User: I have a nanobody designed against a tail assembly chaperone. How does it sit on the target?

Target: MADIRFETGLVDYDINGRATVRFNPTDSVFIERMFRAFDALDRKQEDYQAEIDRLSDNREVFEIARARDAEMRAMVDEALGAPVCDAVFGGMNVYAVADGLPVWCNLMLAIFDLIDTTFAAEQKKTNPRIAKYTAKYQRK

Starting nanobody: QLQLVESGGGLVQAGGSLRLSCTASGSTYGMGWFRQGPGKEREFVAYISSSGGSTYYADSVKGRFTISRDNAKNTLYLQMNSLKSEDTAVYYCAAAGVDEYFQVVWGKGTRVTVSS

Predicted starting complex, target first:
Amino acid sequence: MADIRFETGLVDYDINGRATVRFNPTDSVFIERMFRAFDALDRKQEDYQAEIDRLSDNREVFEIARARDAEMRAMVDEALGAPVCDAVFGGMNVYAVADGLPVWCNLMLAIFDLIDTTFAAEQKKTNPRIAKYTAKYQRK
Amino acid sequence: QLQLVESGGGLVQAGGSLRLSCTASGSTYGMGWFRQGPGKEREFVAYISSSGGSTYYADSVKGRFTISRDNAKNTLYLQMNSLKSEDTAVYYCAAAGVDEYFQVVWGKGTRVTVSS
Repeated sequence: MADIRFETGLVDYDINGRATVRFNPTDSVFIERMFRAFDALDRKQEDYQAEIDRLSDNREVFEIARARDAEMRAMVDEALGAPVCDAVFGGMNVYAVADGLPVWCNLMLAIFDLIDTTFAAEQKKTNPRIAKYTAKYQRK
Repeated sequence: QLQLVESGGGLVQAGGSLRLSCTASGSTYGMGWFRQGPGKEREFVAYISSSGGSTYYADSVKGRFTISRDNAKNTLYLQMNSLKSEDTAVYYCAAAGVDEYFQVVWGKGTRVTVSS
């Protein structure tokens, strides 16, 4: 069987040495899914904060924290297509703070940084194979 | 090394039901079901928290599928009702093990075929 081979840009990415996910960070379908997930997670963060601020009973706070943690994990994992949060965070609540942000947010921002840096790197590349085709059909 | 073994797949007519099982060789955090249809990318189906107290479903299966777990048996279940041809896929169990900390483990998958 003859075949046609080319690069799709799909790459395995390691998240903190704990989970592997595969995607092309320049794929608009993936990017849209990440932005939609972030918007939904951000709304959940706001709702969680409002719930916690209304409570004075520590027992209720801990119960709500566990329930909302599970919701956040599922939303992130759905967007990434793998059980990333359990591997990366283990027993740590995803609302826990590191570097001034909830750890779920740190994960999402790292993915957005990857998207931005990959676009920047790809914009600088040239592919000499195209030259023989574009030279035949000169444009401007 | 954590191992996950799925079972319960098979051929079923549209509108029918199947129950999938996944047995884990050790303790896990939360667990999930994913599926991959013919020519499609793997997609999320359902998630259950480590205690079993919280569940989450993809919109495409809400109201038809129920995820559950029996922690005494280290077993995850997916009850699939009102099956549609679009549910035809290989179904994968996935988890991160407490003892195998920091690696996602996938089962080998169990095939579900829904005929019209």

Advisor: Each chain is numbered sequentially, without an antibody scheme. The binder's Tyr47 and the backbone of its Gly30 hydrogen-bond to target Asp86, with binder Tyr29 and Ala96 packed alongside. Binder Phe34, Ala94, Val104 and Trp106 surround target Pro83, while binder Phe44, Tyr47 and Tyr56 lie along the target helix bearing Ala74, Met75 and Glu78. All structures and binding outcomes here are computed, not measured.

User: Should I prioritize Y56H+F102Y when choosing which binders to make?

Advisor: No, predicted binding falls. In the starting design, our template, Tyr56 rests on target Glu71, Ala74 and Met75, and Phe102 on target Arg18. The mutant has no reliable placement. Histidine may cover the helix less well, but the two mutations' effects cannot be separated.

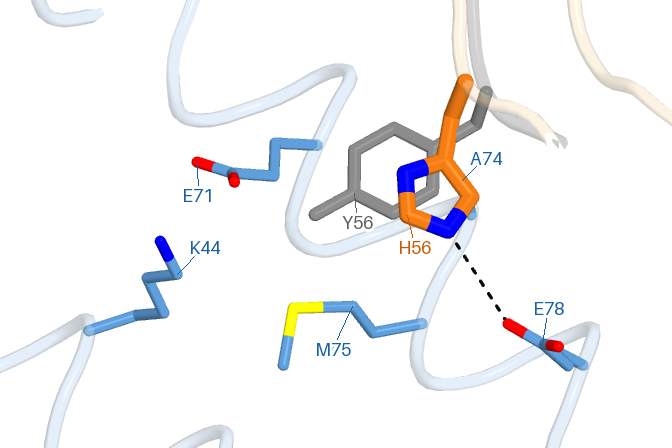
Y56H, with the old side chain in gray, the new one in orange, and target Lys44, Glu71, Ala74, Met75 and Glu78 in blue. Each close-up shows one of several predicted models, with close polar atoms joined by dashes; the text counts only contacts that most of the models share.

User: I'm planning to introduce G30S+Q103E. What happens to binding?

Advisor: Binding is predicted to decrease. Gly30 bonds through its backbone to target Asp86, while Gln103 only grazes target Gly17 and Arg18. The new contacts are uncertain. A serine side chain could disturb that close backbone approach, though the glutamate may also matter.

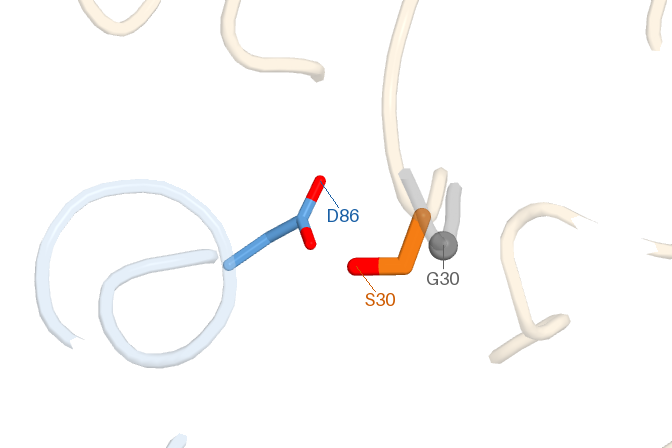
G30S beside target Asp86.

User: Does A94Y strengthen binding to the target?

Advisor: No, modelled binding gets weaker. Ala94 sits against target Pro83, and with tyrosine there the binder finds no convincing position. The proline is already ringed by binder side chains, so there is probably too little room for another aromatic ring.

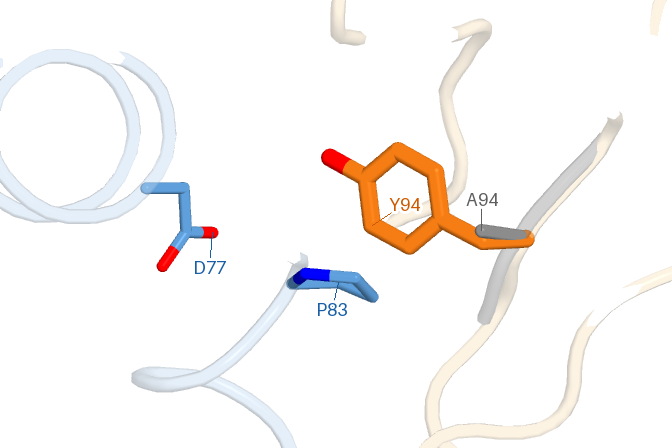
A94Y overlaid on the template's pose, with target Asp77 and Pro83.

User: How would S54G+Y56N change the binder's engagement with the target?

Advisor: It weakens predicted engagement. Ser54 just brushes target Ala67 and Ala70, whereas Tyr56 lies against target Glu71, Ala74 and Met75. Neither replacement can be placed with confidence. A small polar asparagine plausibly loses the ring's packing, although glycine could also loosen the binder's loop.

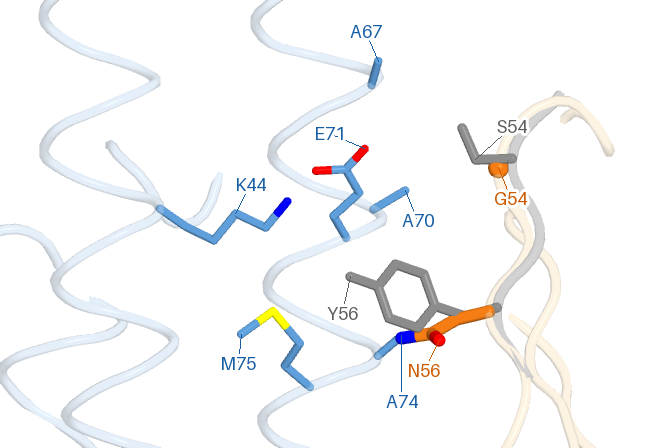
S54G+Y56N overlaid on the template's pose, near target Ala67, Ala70, Glu71, Ala74 and Met75.

User: Is Y29T+A96I one to prioritize?

Advisor: No, deprioritize it, as computed binding falls. Tyr29 contacts target Asp86, Gly90 and Gly91, and Ala96 fits against target Asp86 and Ala87. How the mutant would sit is unclear. Threonine may offer too little reach, isoleucine too much bulk, or both.

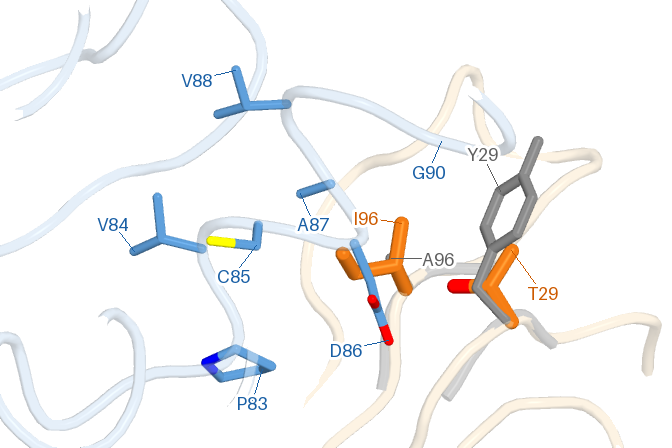
Y29T+A96I overlaid on the template's pose, with target residues including Pro83, Asp86, Ala87 and Gly90.

User: Suppose I introduce Y29L alone. What happens?

Advisor: Predicted binding decreases. The flat Tyr29 ring lies over target Asp86, Gly90 and Gly91, where the glycines leave the backbone accessible. The mutant gives no dependable complex, so in this template a branched leucine may be a poor stand-in for the ring.

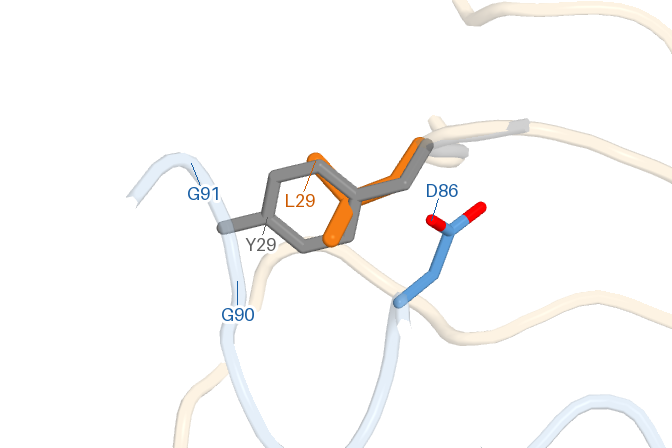
Y29L beside target Asp86, Gly90 and Gly91.

User: Does Y29D strengthen binding?

Advisor: No, binding is expected to get weaker, and the mutant's position is unresolved. Aspartate removes the ring that covers target Gly90 and Gly91, and its negative charge would probably be repelled by target Asp86.

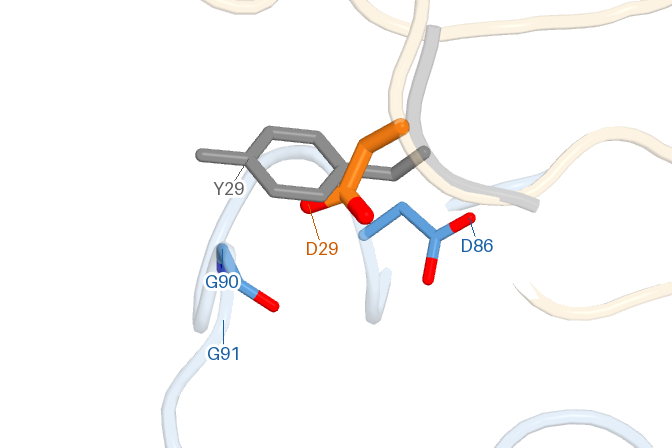
Y29D with target Asp86, Gly90 and Gly91.

User: How would S51D+F102Y change engagement?

Advisor: It strengthens predicted engagement, and this mutant becomes the template. Ser51 has no consistent partner, while Asp51 lightly touches target Arg66, suggesting some charge attraction. Tyr102 only skims target Arg18, against which Phe102 was packed. F102Y also appears in the unfavorable pair with Y56H, and neither mutation here is tested alone, so the gain belongs to the pair.

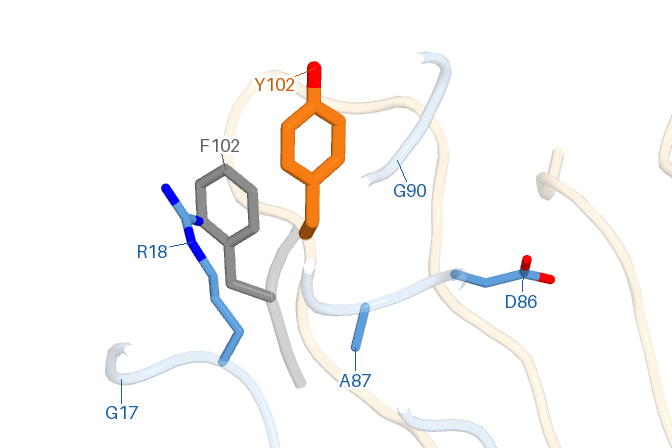
F102Y with target Gly17, Arg18, Asp86, Ala87 and Gly90.

User: Should I prioritize Y29G+G30S on this template?

Advisor: No, predicted binding falls, with no clear bound arrangement. The pair strips away the Tyr29 ring that meets target Asp86, Gly90 and Gly91, and adds a side chain where Gly30 bonds to target Asp86. Either could be responsible.

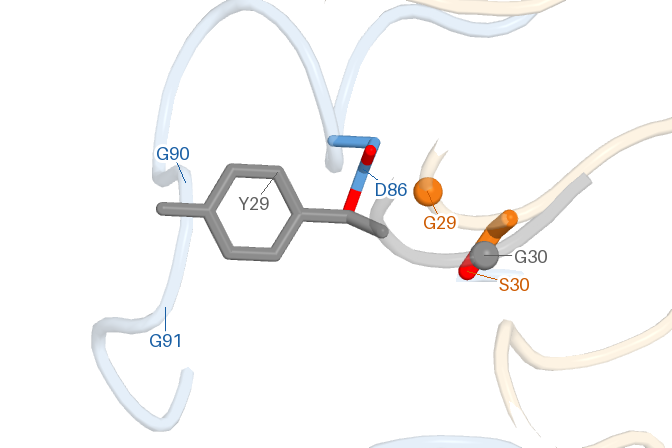
Y29G+G30S near target Asp86, Gly90 and Gly91.

User: I'm planning on E100Q. What happens to binding?

Advisor: Computed binding decreases sharply. Glu100 makes only glancing contact with target Arg18, and the glutamine mutant cannot be placed reliably. Losing a negative charge near arginine might contribute, but the contacts do not explain so large a drop.

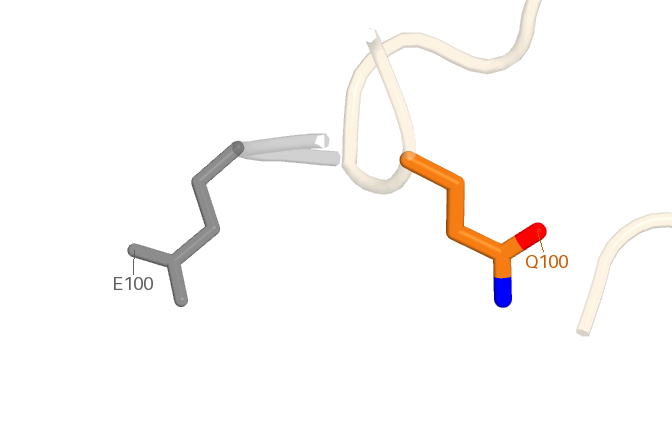
E100Q overlaid on the template's pose, with no target residue close enough to be drawn.

User: Does G30R+D51E strengthen binding?

Advisor: No, modelled binding gets much weaker, and no trustworthy pose emerges. Arginine might seem a good partner for target Asp86, but Gly30 meets that residue with its backbone, probably leaving little space for a long side chain. Lengthening Asp51, which grazes target Arg66, may add to the loss.

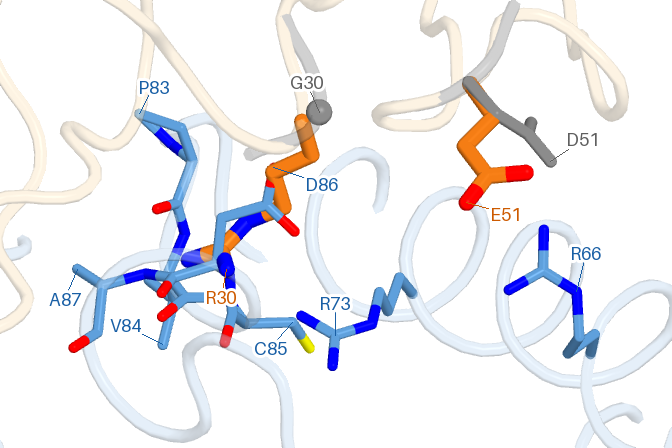
G30R+D51E overlaid on the template's pose, with target residues including Arg66, Arg73, Pro83 and Asp86.

User: How would Y101D change engagement?

Advisor: It strengthens engagement in the prediction, so Asp101 joins the template. Tyr101 hardly reaches target Arg18, and Asp101 has no persistent target contact in this mutant. Direct contacts therefore do not account for the gain, though longer-range attraction to that arginine is plausible.

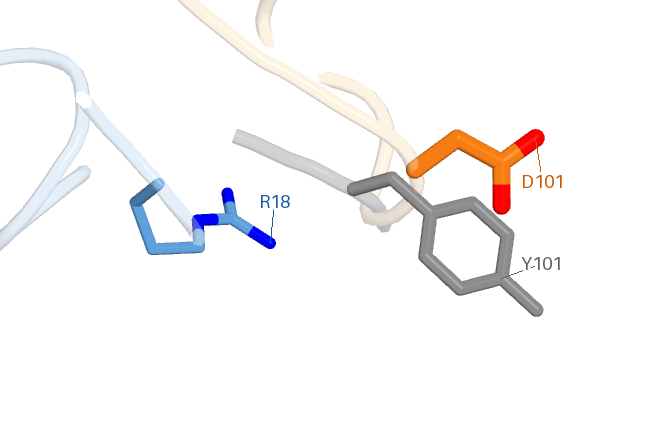
Y101D with target Arg18.

User: Should I put Y29H+Q103E among my priorities?

Advisor: Yes, predicted binding rises, and both mutations carry forward. His29 keeps tyrosine's packing against target Asp86 and Gly90 but not Gly91. Glu103 gives up glutamine's faint contact with target Gly17 and Arg18. No new contact explains the result. The extra negative charge might suit the region around target Arg18, but Q103E is also part of the unfavorable pair with G30S, and its own effect is unknown.

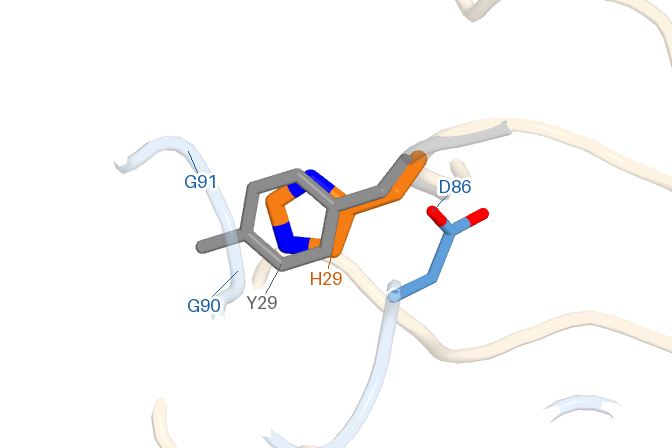
Y29H beside target Asp86, Gly90 and Gly91.

User: What happens to binding if I introduce Y47L?

Advisor: It is predicted to decrease greatly. In the current template, Tyr47 lies against target Ala70, Ala74 and Asp86 and hydrogen-bonds to that aspartate. The mutant has no settled pose. Leucine is shorter and lacks a hydroxyl, so it probably cannot span these residues, and its side chain cannot supply the bond.

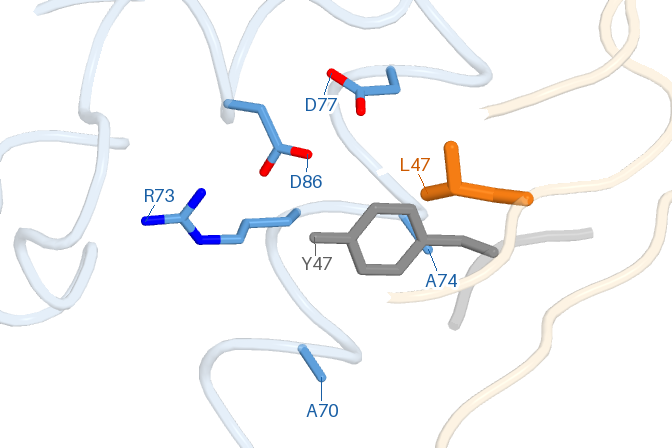
Y47L with target Ala70, Arg73, Ala74, Asp77 and Asp86.

User: Does H29L strengthen binding?

Advisor: Yes, it strengthens predicted binding, and Leu29 enters the template. Like histidine, it packs against target Asp86 and Gly90. The differences lie elsewhere: binder Asp101 gains a salt bridge and a backbone hydrogen bond with target Arg18, binder Phe44 picks up target Asp77, and binder Ala96 loses target Ala87. Leucine may let the binder settle a little differently. It fares worse than tyrosine in the starting design, but both the residue it replaces and the surrounding sequence differ here.

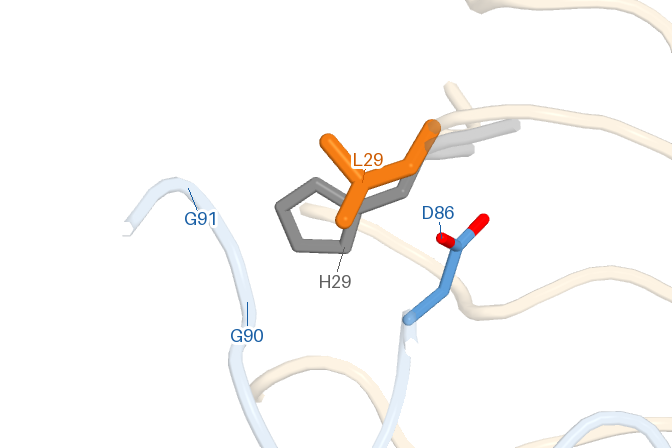
H29L beside target Asp86, Gly90 and Gly91.

User: How would Y56E+D101W change engagement?

Advisor: It greatly weakens computed engagement. Tyr56 now covers target Ala74, Met75 and Glu78 and hydrogen-bonds to that glutamate, while Asp101 pairs with target Arg18. The mutant's contacts are uncertain, but Glu56 would bring like charges together and Trp101 cannot form a salt bridge. Both may contribute.

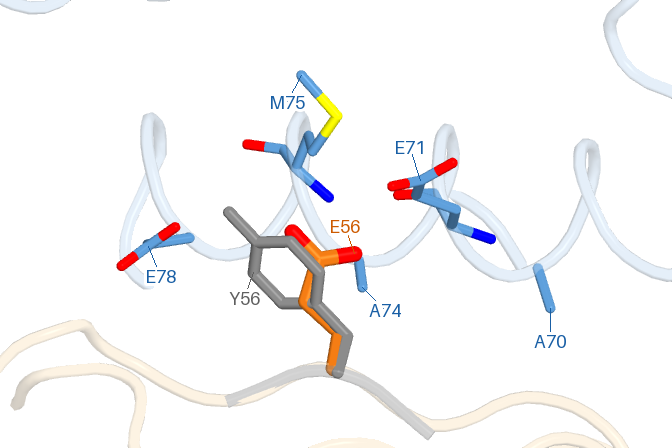
Y56E overlaid on the template's pose, with target Ala70, Glu71, Ala74, Met75 and Glu78.

User: Which design comes out best overall?

Advisor: The one carrying Y29L+S51D+Y101D+F102Y+Q103E relative to the start. It is predicted to bind far better than the starting nanobody, and its interface is modelled with confidence.

Its sequence is: QLQLVESGGGLVQAGGSLRLSCTASGSTLGMGWFRQGPGKEREFVAYISSDGGSTYYADSVKGRFTISRDNAKNTLYLQMNSLKSEDTAVYYCAAAGVDEDYEVVWGKGTRVTVSS

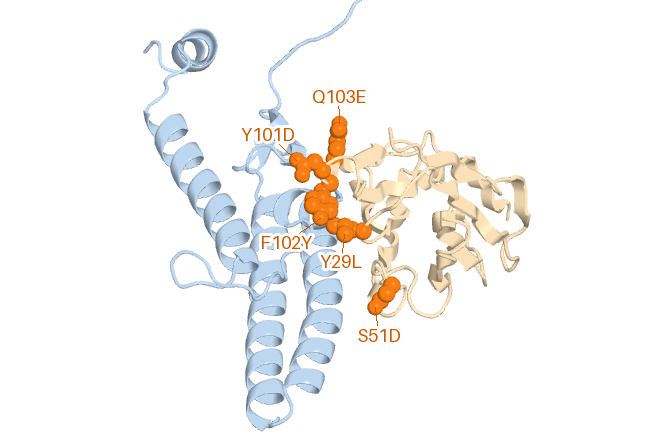
The whole final complex, with the target in pale blue, the binder in pale orange and the side chains that differ from the start as orange spheres.

User: What does this target want from a binder?

Advisor: The predictions favor a close fit around target Asp86, with hydrogen bonds from binder Tyr47 and the Gly30 backbone, and a small Ala96 alongside. Binder position 29 does best with a side chain that can pack against target Asp86 and Gly90, which is leucine in the final setting. Target Pro83 is enclosed by the binder's hydrophobic Phe34, Ala94, Val104 and Trp106, and the helix bearing target Glu78 is covered by the binder's aromatic Phe44, Tyr47 and Tyr56.

Around that core, the predictions favor acidic residues near target Arg18, namely binder Glu100 and Asp101. Binder Asp51, Glu103 and Tyr102, the last ending up against target Ala87 and Gly90, are supported only as members of pairs.

They disfavor a bulky ring at binder position 94, aspartate at 29, leucine at 47 and the neutral glutamine at 100. Every mutant that replaces Gly30, Tyr56 or Ala96 also fares worse, though always with a second mutation that may share the blame.